# Nanobody variants against a bacterial polymerase nucleotidyl transferase domain-containing protein

The target is a polymerase nucleotidyl transferase domain-containing protein from bacteria.

Target sequence: MVTSPLLDIEAIRRACERFGVERLRVFGSVLTDRFDPETSDVDFLVTFRPERENLFHDYFDLKFELERIVGRGVDLVVERSVKNPFFKASAFGGAQDLYAA

Starting nanobody, numbered sequentially: EVQLVESGGGLVQPGRSLTLSCAASGFTDDNNDMGWYRQAPGKQRELVAAIDDGYIAYADSVKGRFTISRDNAKNSIYLQMNSLRPEDTALYYCARAVFDDGRGTLVWGQGTQVTVSS

The predicted pose of the binder on its target:
Amino acid sequence: MVTSPLLDIEAIRRACERFGVERLRVFGSVLTDRFDPETSDVDFLVTFRPERENLFHDYFDLKFELERIVGRGVDLVVERSVKNPFFKASAFGGAQDLYAA
Amino acid sequence: EVQLVESGGGLVQPGRSLTLSCAASGFTDDNNDMGWYRQAPGKQRELVAAIDDGYIAYADSVKGRFTISRDNAKNSIYLQMNSLRPEDTALYYCARAVFDDGRGTLVWGQGTQVTVSS
Repeated sequence: MVTSPLLDIEAIRRACERFGVERLRVFGSVLTDRFDPETSDVDFLVTFRPERENLFHDYFDLKFELERIVGRGVDLVVERSVKNPFFKASAFGGAQDLYAA
Repeated sequence: EVQLVESGGGLVQPGRSLTLSCAASGFTDDNNDMGWYRQAPGKQRELVAAIDDGYIAYADSVKGRFTISRDNAKNSIYLQMNSLRPEDTALYYCARAVFDDGRGTLVWGQGTQVTVSS
């Protein structure tokens, strides 16, 4: 279950619009009772729009902005760059949408 | 092994210019996305300029004053800093993106100090 207080949905949507995100999902411990609000990172799965001008800038600035929004470390994973089939099965199957352009 | 080596920092007066250089070595991938970050005392590290496949981004605070460029033959990037202000005082870091299985990390240089003071 996605928790609303940790994930400021409006702030996340503004960041996604600013940094050219096509789709943003959350996965991992934030969806479970094992999430530690004091220490756990938040895991995001991102797809960027295909015609972005600076992927280096958009990826890292988005990561830093999401960290500011959620107040903790963020693991930002670019969906189409994932090659590990075990990680794909676990992360993509359980991920929940936060933003879609 | 992988290395980023910055140079060109120093003490300069306001309104003057300085050029930073960063030489990359040991990288085996074809990704050439690089940039400059800076960190002033007590502040978070911030992006100054980045260059990606010929596309360039600048922080708003440096647009029109700083220019990033690249020499692919030397695996190097440069930051031309004109019209320097005291608020540009910071440790300047070269950074290069490395992506592994969907995750990006930044490889950092050691940093070069720029001090703008009367």

All structures and changes in binding described here are computed predictions, not measurements.

## Glutamate in place of Gly104

The binder's Gly104, in CDR3, hydrogen-bonds through its backbone to target Tyr59. If glutamate replaces it, the binder is predicted to bind far worse. No reliable pose emerges, but a large, charged side chain probably fits poorly so close to the target. The starting design remains the running best.

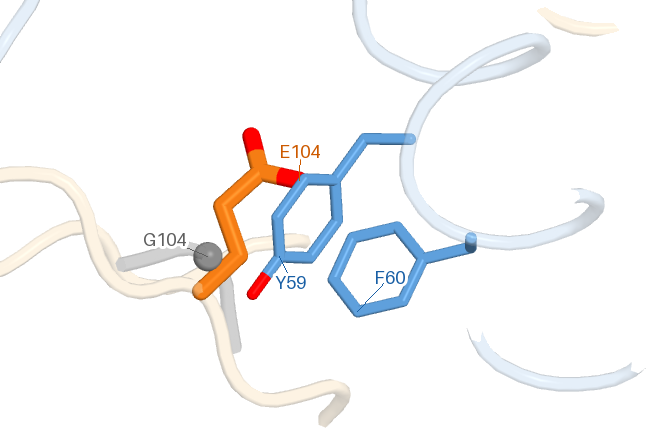
Glutamate (orange) in place of binder Gly104 (gray), with target Tyr59 and Phe60 (blue). The close-ups each come from a single predicted structure, whose polar contacts are dashed; the text counts only contacts that most of the models share.

## Isoleucine in place of Asp52

The binder's Asp52, in CDR2, rests against target Asn54. In the model, the isoleucine variant looks like a worse binder than the running best, and it is dropped. Its placement is uncertain, though a branched hydrocarbon plausibly suits this polar neighbour less than aspartate does.

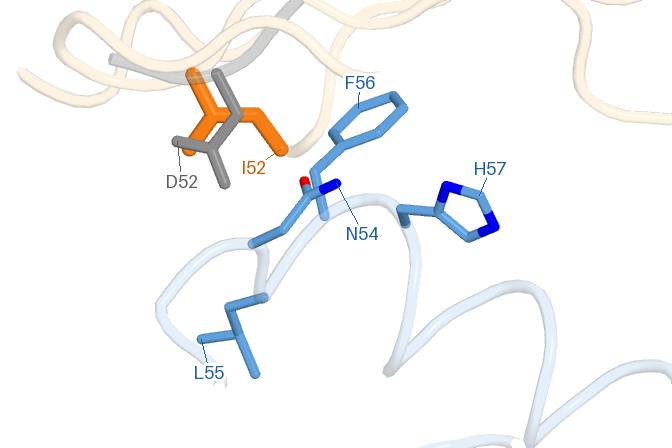
Isoleucine in place of binder Asp52, with target Asn54, Leu55, Phe56 and His57.

## Aspartate in place of Leu106

Leu106, in CDR3, lies against Phe56 and Phe60 on a target helix. The computed verdict on aspartate here is detrimental, so leucine stays. There is no dependable structure to inspect, but burying a charge against aromatic rings is likely costly.

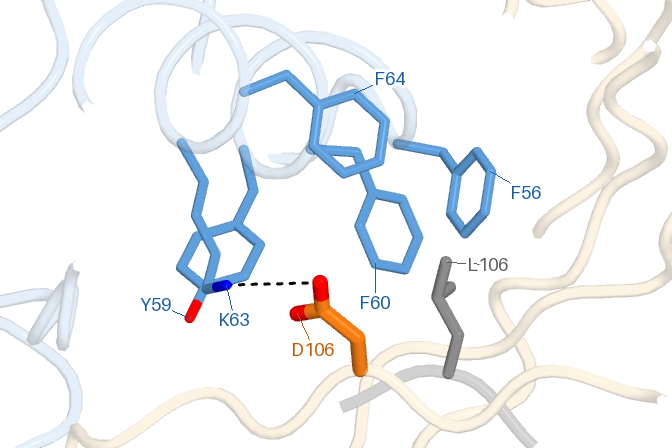
Aspartate in place of binder Leu106, with target Phe56, Tyr59, Phe60, Lys63 and Phe64.

## Glycine in place of Tyr55

Tyr55, in CDR2, contacts target Glu53 and hydrogen-bonds through its backbone to target Asn54. Once glycine replaces it, binding is expected to increase, and this candidate becomes the running best. Gly55 only grazes target Leu55, so its contacts do not explain the gain. Glycine's backbone freedom may let CDR2 settle more comfortably.

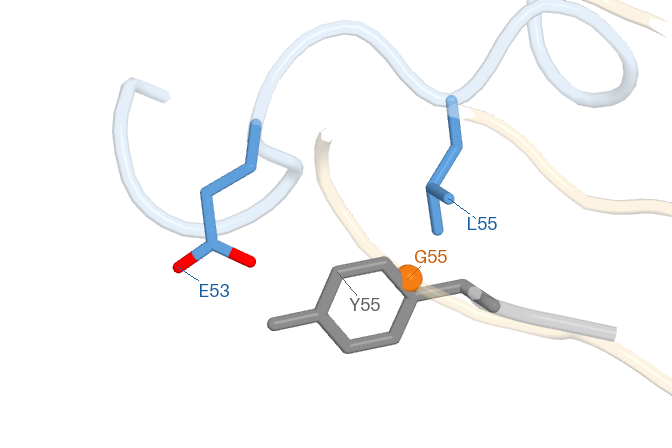
Glycine in place of binder Tyr55, with target Glu53 and Leu55.

## Tyrosine in place of Leu106

The binder's Leu106 still meets target Phe56 and Phe60. The tyrosine variant shows a large loss in predicted affinity and is set aside, with no trustworthy pose. Taken with the aspartate result, this suggests a site that prefers a nonpolar side chain of moderate size.

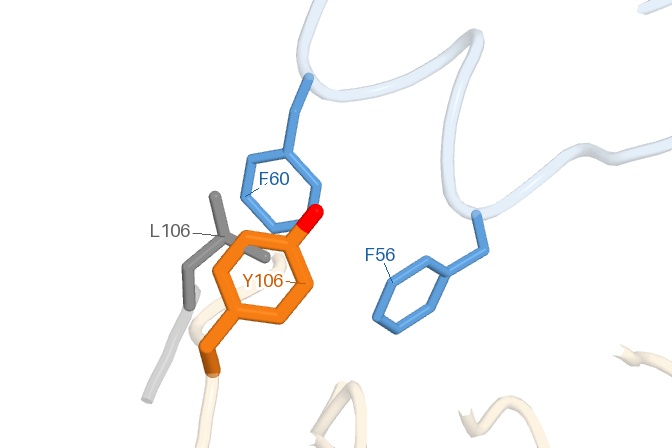
Tyrosine in place of binder Leu106, with target Phe56 and Phe60.

## Lysine in place of Asp52

In the running best, Asp52 touches target Leu55 and hydrogen-bonds to the target backbone at Leu55 and Phe56. With lysine present, the binder's hold is predicted to loosen, so aspartate stays. Lys52 leans on target Asn54 without those bonds. Binder Ala57 loses target His57, although binder Arg103 gains contact with target Asp75. The likely cost is that lysine cannot accept hydrogen bonds from backbone amides.

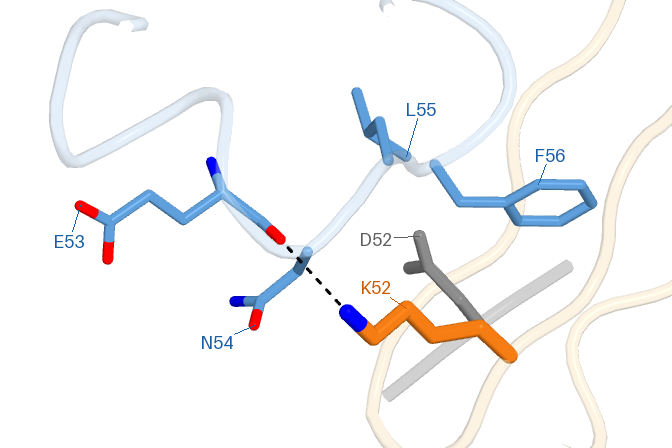
Lysine in place of binder Asp52, with target Glu53, Asn54, Leu55 and Phe56.

## Methionine in place of Phe99

Phe99, in CDR3, sits among target Phe56, Tyr59 and Phe60. If methionine replaces it, the binder is predicted to bind better, and the replacement joins Gly55 in the running best.

Met99 contacts target Leu55 and Phe60. The binder's framework residues Tyr37 and Leu47 gain contact with target Phe56, while binder Asp52 loses its bond to that residue's backbone and meets target Asn54. A flexible chain may reach target Leu55 while letting Phe56 settle against the framework.

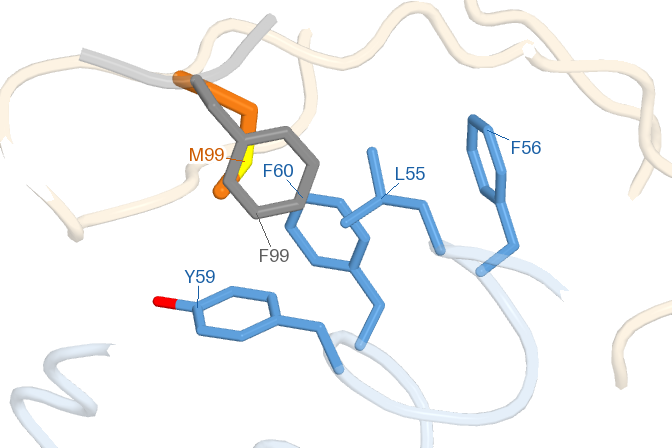
Methionine in place of binder Phe99, with target Leu55, Phe56, Tyr59 and Phe60.

## Histidine in place of Ala50

Ala50, in CDR2, sits against target Phe56. Histidine here is predicted to be strongly detrimental and is not kept. His50 still touches that ring, but binder Leu47 no longer does, and binder Tyr37 loses target Phe64. Despite new contacts elsewhere, the larger side chain probably crowds the space that target Phe56 occupies.

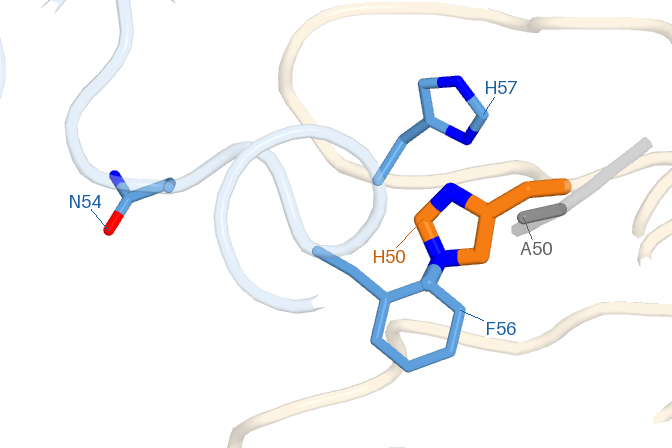
Histidine in place of binder Ala50, with target Asn54, Phe56 and His57.

## Tyrosine in place of Ile51

Ile51, in CDR2, only brushes target Asn54 and Phe56. With tyrosine there, binding is expected to decrease relative to the running best, so isoleucine stays. Tyr51 also makes little contact, but binder Gly55 and Ala57 both lose their interactions with target Asn54, and binder Met99 loses target Phe60. The effect is probably indirect, through the shape of CDR2.

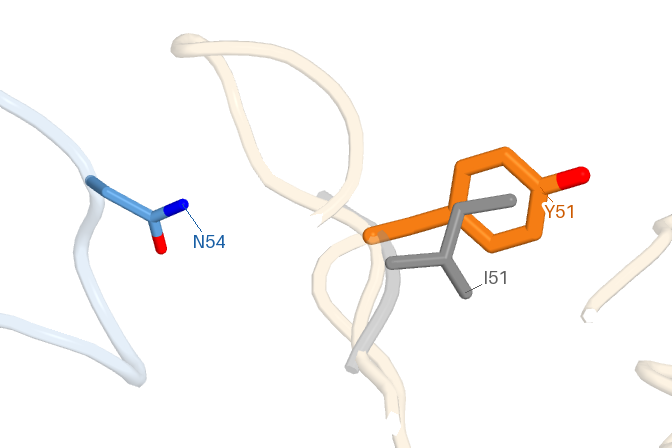
Tyrosine in place of binder Ile51, with target Asn54.

## Isoleucine in place of Gly102

Gly102, in CDR3, forms a backbone-to-backbone hydrogen bond with Val78 on a target strand. The isoleucine variant gives a large loss in computed affinity and is dropped. Ile102 keeps the bond and adds contacts with target Val82 and Phe87. However, binder Asp101 loses target Val82 and Lys83, and binder Ala97 loses target Phe56. The new side chain appears to displace more useful interactions.

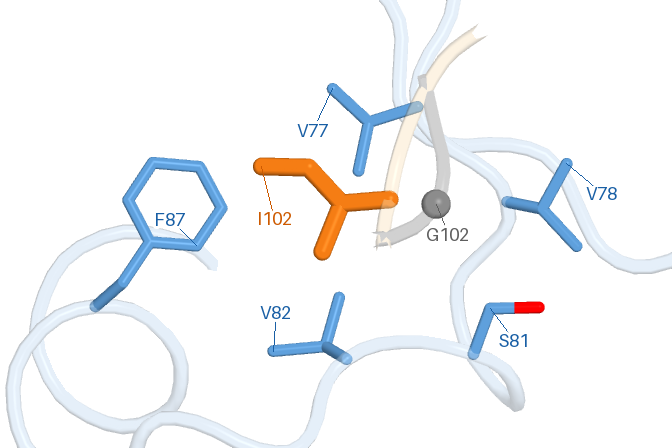
Isoleucine in place of binder Gly102, with target Val77, Val78, Ser81, Val82 and Phe87.

## Alanine in place of Gly104

This candidate adds just a methyl group to binder Gly104, whose backbone bonds to target Tyr59. With alanine present, the modelled hold loosens greatly, so glycine stays. Ala104 keeps the bond and touches target Tyr59 and Phe60, but binder Met99 loses target Phe60 and binder Tyr37 loses target Phe64. Since glutamate also fares badly, there may be no room for a side chain.

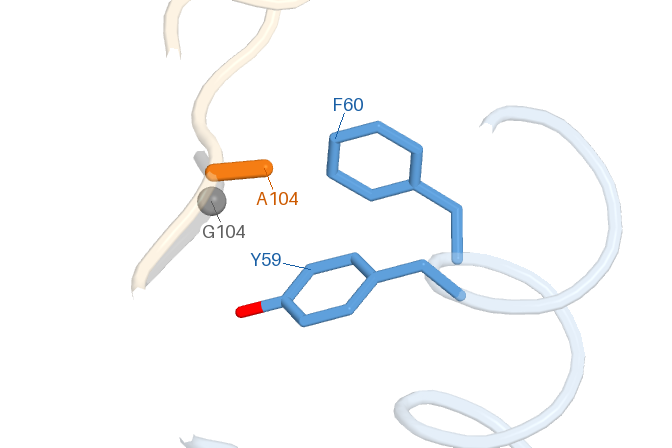
Alanine in place of binder Gly104, with target Tyr59 and Phe60.

## Tyrosine in place of Asp33

Asp33, in CDR1, lies against target Leu55 and Phe56. As modelled, the tyrosine variant looks like a far worse binder than the running best, and it is set aside. The binder shifts on the target. Tyr33 retains only target Phe56, which binder Tyr37 and Leu47 both lose. The bulky ring probably levers the framework away from the helix.

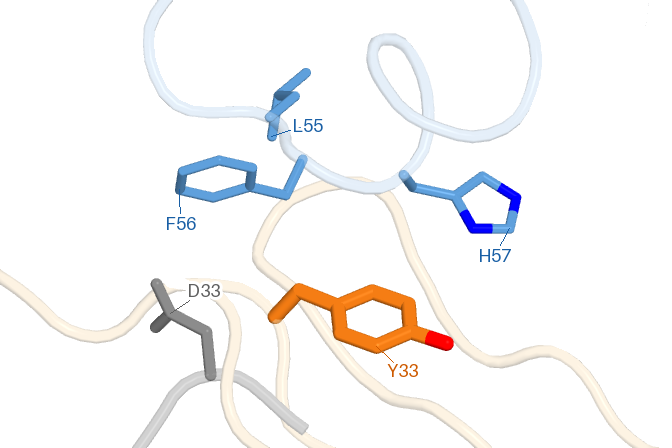
Tyrosine in place of binder Asp33, with target Leu55, Phe56 and His57.

## Leucine in place of Gly35

Gly35, in CDR1, makes only glancing contact with target Phe56. The computed verdict on leucine is strongly detrimental, and glycine stays. The complex cannot be modelled with confidence, but leucine may fill space that the target's ring needs.

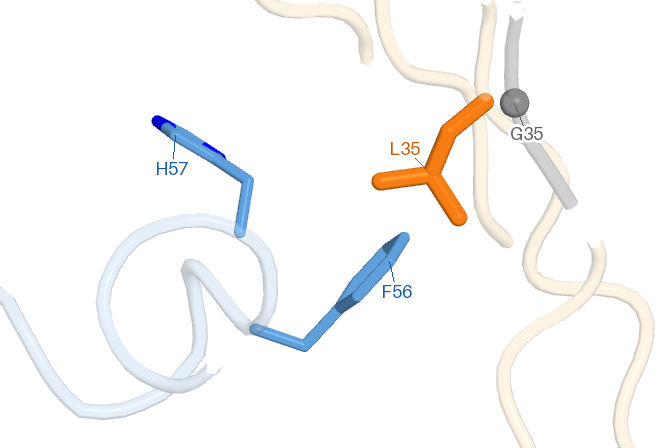
Leucine in place of binder Gly35, with target Phe56 and His57.

## Arginine in place of Asp52

The binder's Asp52 now touches target Asn54 and Leu55, hydrogen-bonding to the former and to the backbone of the latter. Once arginine replaces it, binding is expected to fall sharply, so the running best stands. The arginine instead contacts target Glu53 and bonds to its backbone, while binder Gly55 and Ala57 lose target Asn54. As with isoleucine and lysine, the likely problem is the loss of a short hydrogen-bond acceptor.

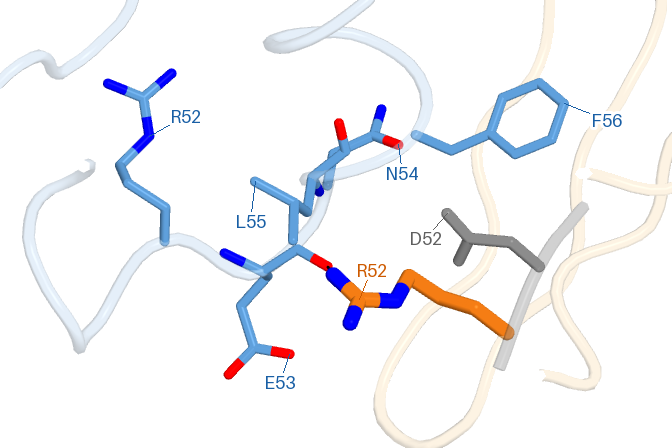
Arginine in place of binder Asp52, with the target's own Arg52, Glu53, Asn54, Leu55 and Phe56.

## Methionine in place of Gly102

This candidate puts an unbranched side chain on binder Gly102, the backbone partner of target Val78. The prediction is a large loss in affinity, and glycine stays. Met102 keeps the backbone bond and reaches target Phe87, but binder Leu47, Ala97 and Asp101 lose target His57, Phe56 and Val82, respectively. The resemblance to isoleucine suggests that bulk, whether branched or not, disturbs this loop.

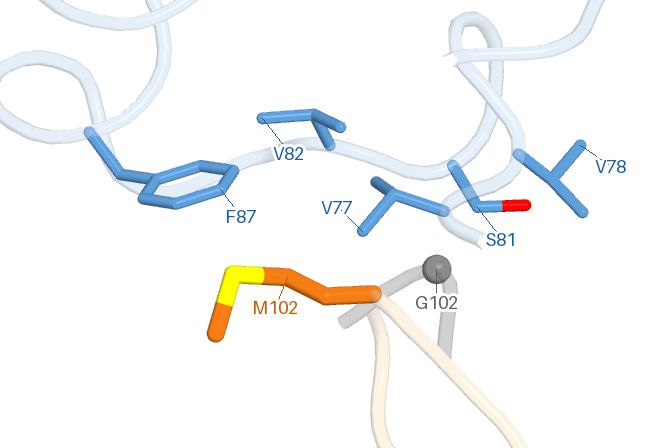
Methionine in place of binder Gly102, with target Val77, Val78, Ser81, Val82 and Phe87.

## Tryptophan in place of Met99

The binder's Met99 spans target Leu55 and Phe60. Provided tryptophan is present, the binder's hold is predicted to tighten, and this candidate becomes the running best. Trp99 keeps both contacts and adds target Tyr59. Binder Asp52 regains its bond to the backbone of target Phe56, and binder Ala57 again meets target His57. The broad indole probably covers this hydrophobic patch more fully than methionine or phenylalanine does.

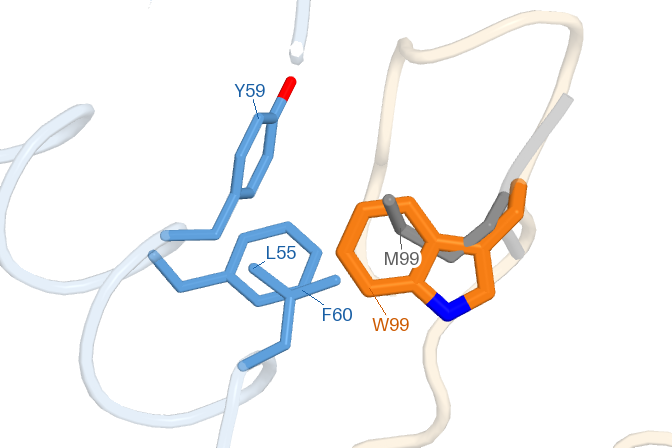
Tryptophan in place of binder Met99, with target Leu55, Tyr59 and Phe60.

## Leucine in place of Trp99

The binder's Trp99 lies across target Leu55, Tyr59 and Phe60. If leucine replaces it, the binder is predicted to bind far worse, so tryptophan stays. Leu99 reaches only target Leu55, and binder Asp52 loses its bond to target Phe56. Hydrophobicity alone seems insufficient: both favored replacements here bridge target Leu55 and Phe60, which neither leucine nor phenylalanine does.

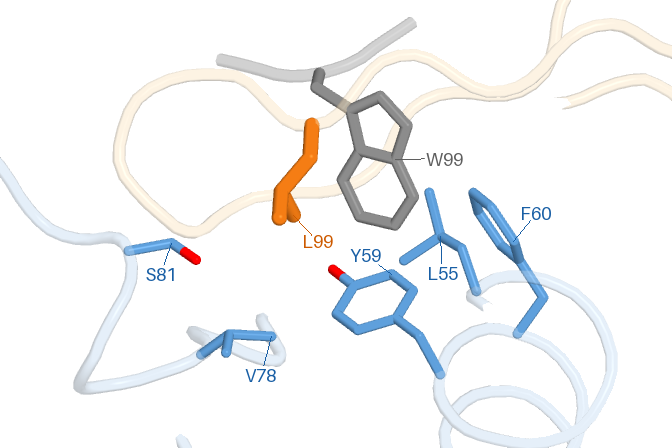
Leucine in place of binder Trp99, with target Leu55, Tyr59, Phe60, Val78 and Ser81.

## Glycine in place of Tyr55 with tryptophan in place of Phe99

The best design overall carries these two replacements. It is predicted to bind far better than the starting nanobody, and its interface is modelled with confidence.

Final sequence: EVQLVESGGGLVQPGRSLTLSCAASGFTDDNNDMGWYRQAPGKQRELVAAIDDGGIAYADSVKGRFTISRDNAKNSIYLQMNSLRPEDTALYYCARAVWDDGRGTLVWGQGTQVTVSS

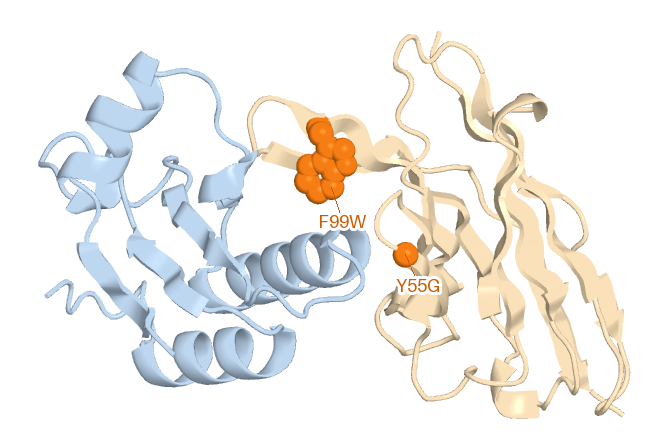
The final complex, with the target in pale blue, the binder in pale orange and side chains that differ from the start as orange spheres.

## What this target wants from a binder

The predictions favor a close hydrophobic fit around the target helix bearing Leu55, Phe56, Tyr59, Phe60 and Phe64. Target Phe56 is central, surrounded by binder Tyr37, Leu47, Ala50, Ala97 and Leu106. Of the side chains tried on the binder, broad tryptophan does best at position 99, and leucine beats both aspartate and tyrosine at 106.

Polar contacts flank this core in the models. On one side, binder position 52 favors a short acceptor, aspartate, which bonds to target Asn54 and the backbone at the start of the helix. Nearby, binder position 55 favors glycine over tyrosine. On the other side, binder Gly102 pairs with target Val78, binder Asp101 bonds to the backbone of target Lys83 and Asn84, and binder Arg103 forms a salt bridge with target Asp75. No candidate varies Asp101 or Arg103, so their importance is inferred from contacts alone.

The predictions disfavor added bulk at binder Asp33, Gly35, Ala50, Ile51, Gly102 and Gly104, and hydrophobic or positively charged replacements for Asp52. At the two CDR3 glycines, larger side chains gain contacts of their own while costing others across the interface. The favored binder stays small where it approaches the target most closely and puts its extra bulk at position 99.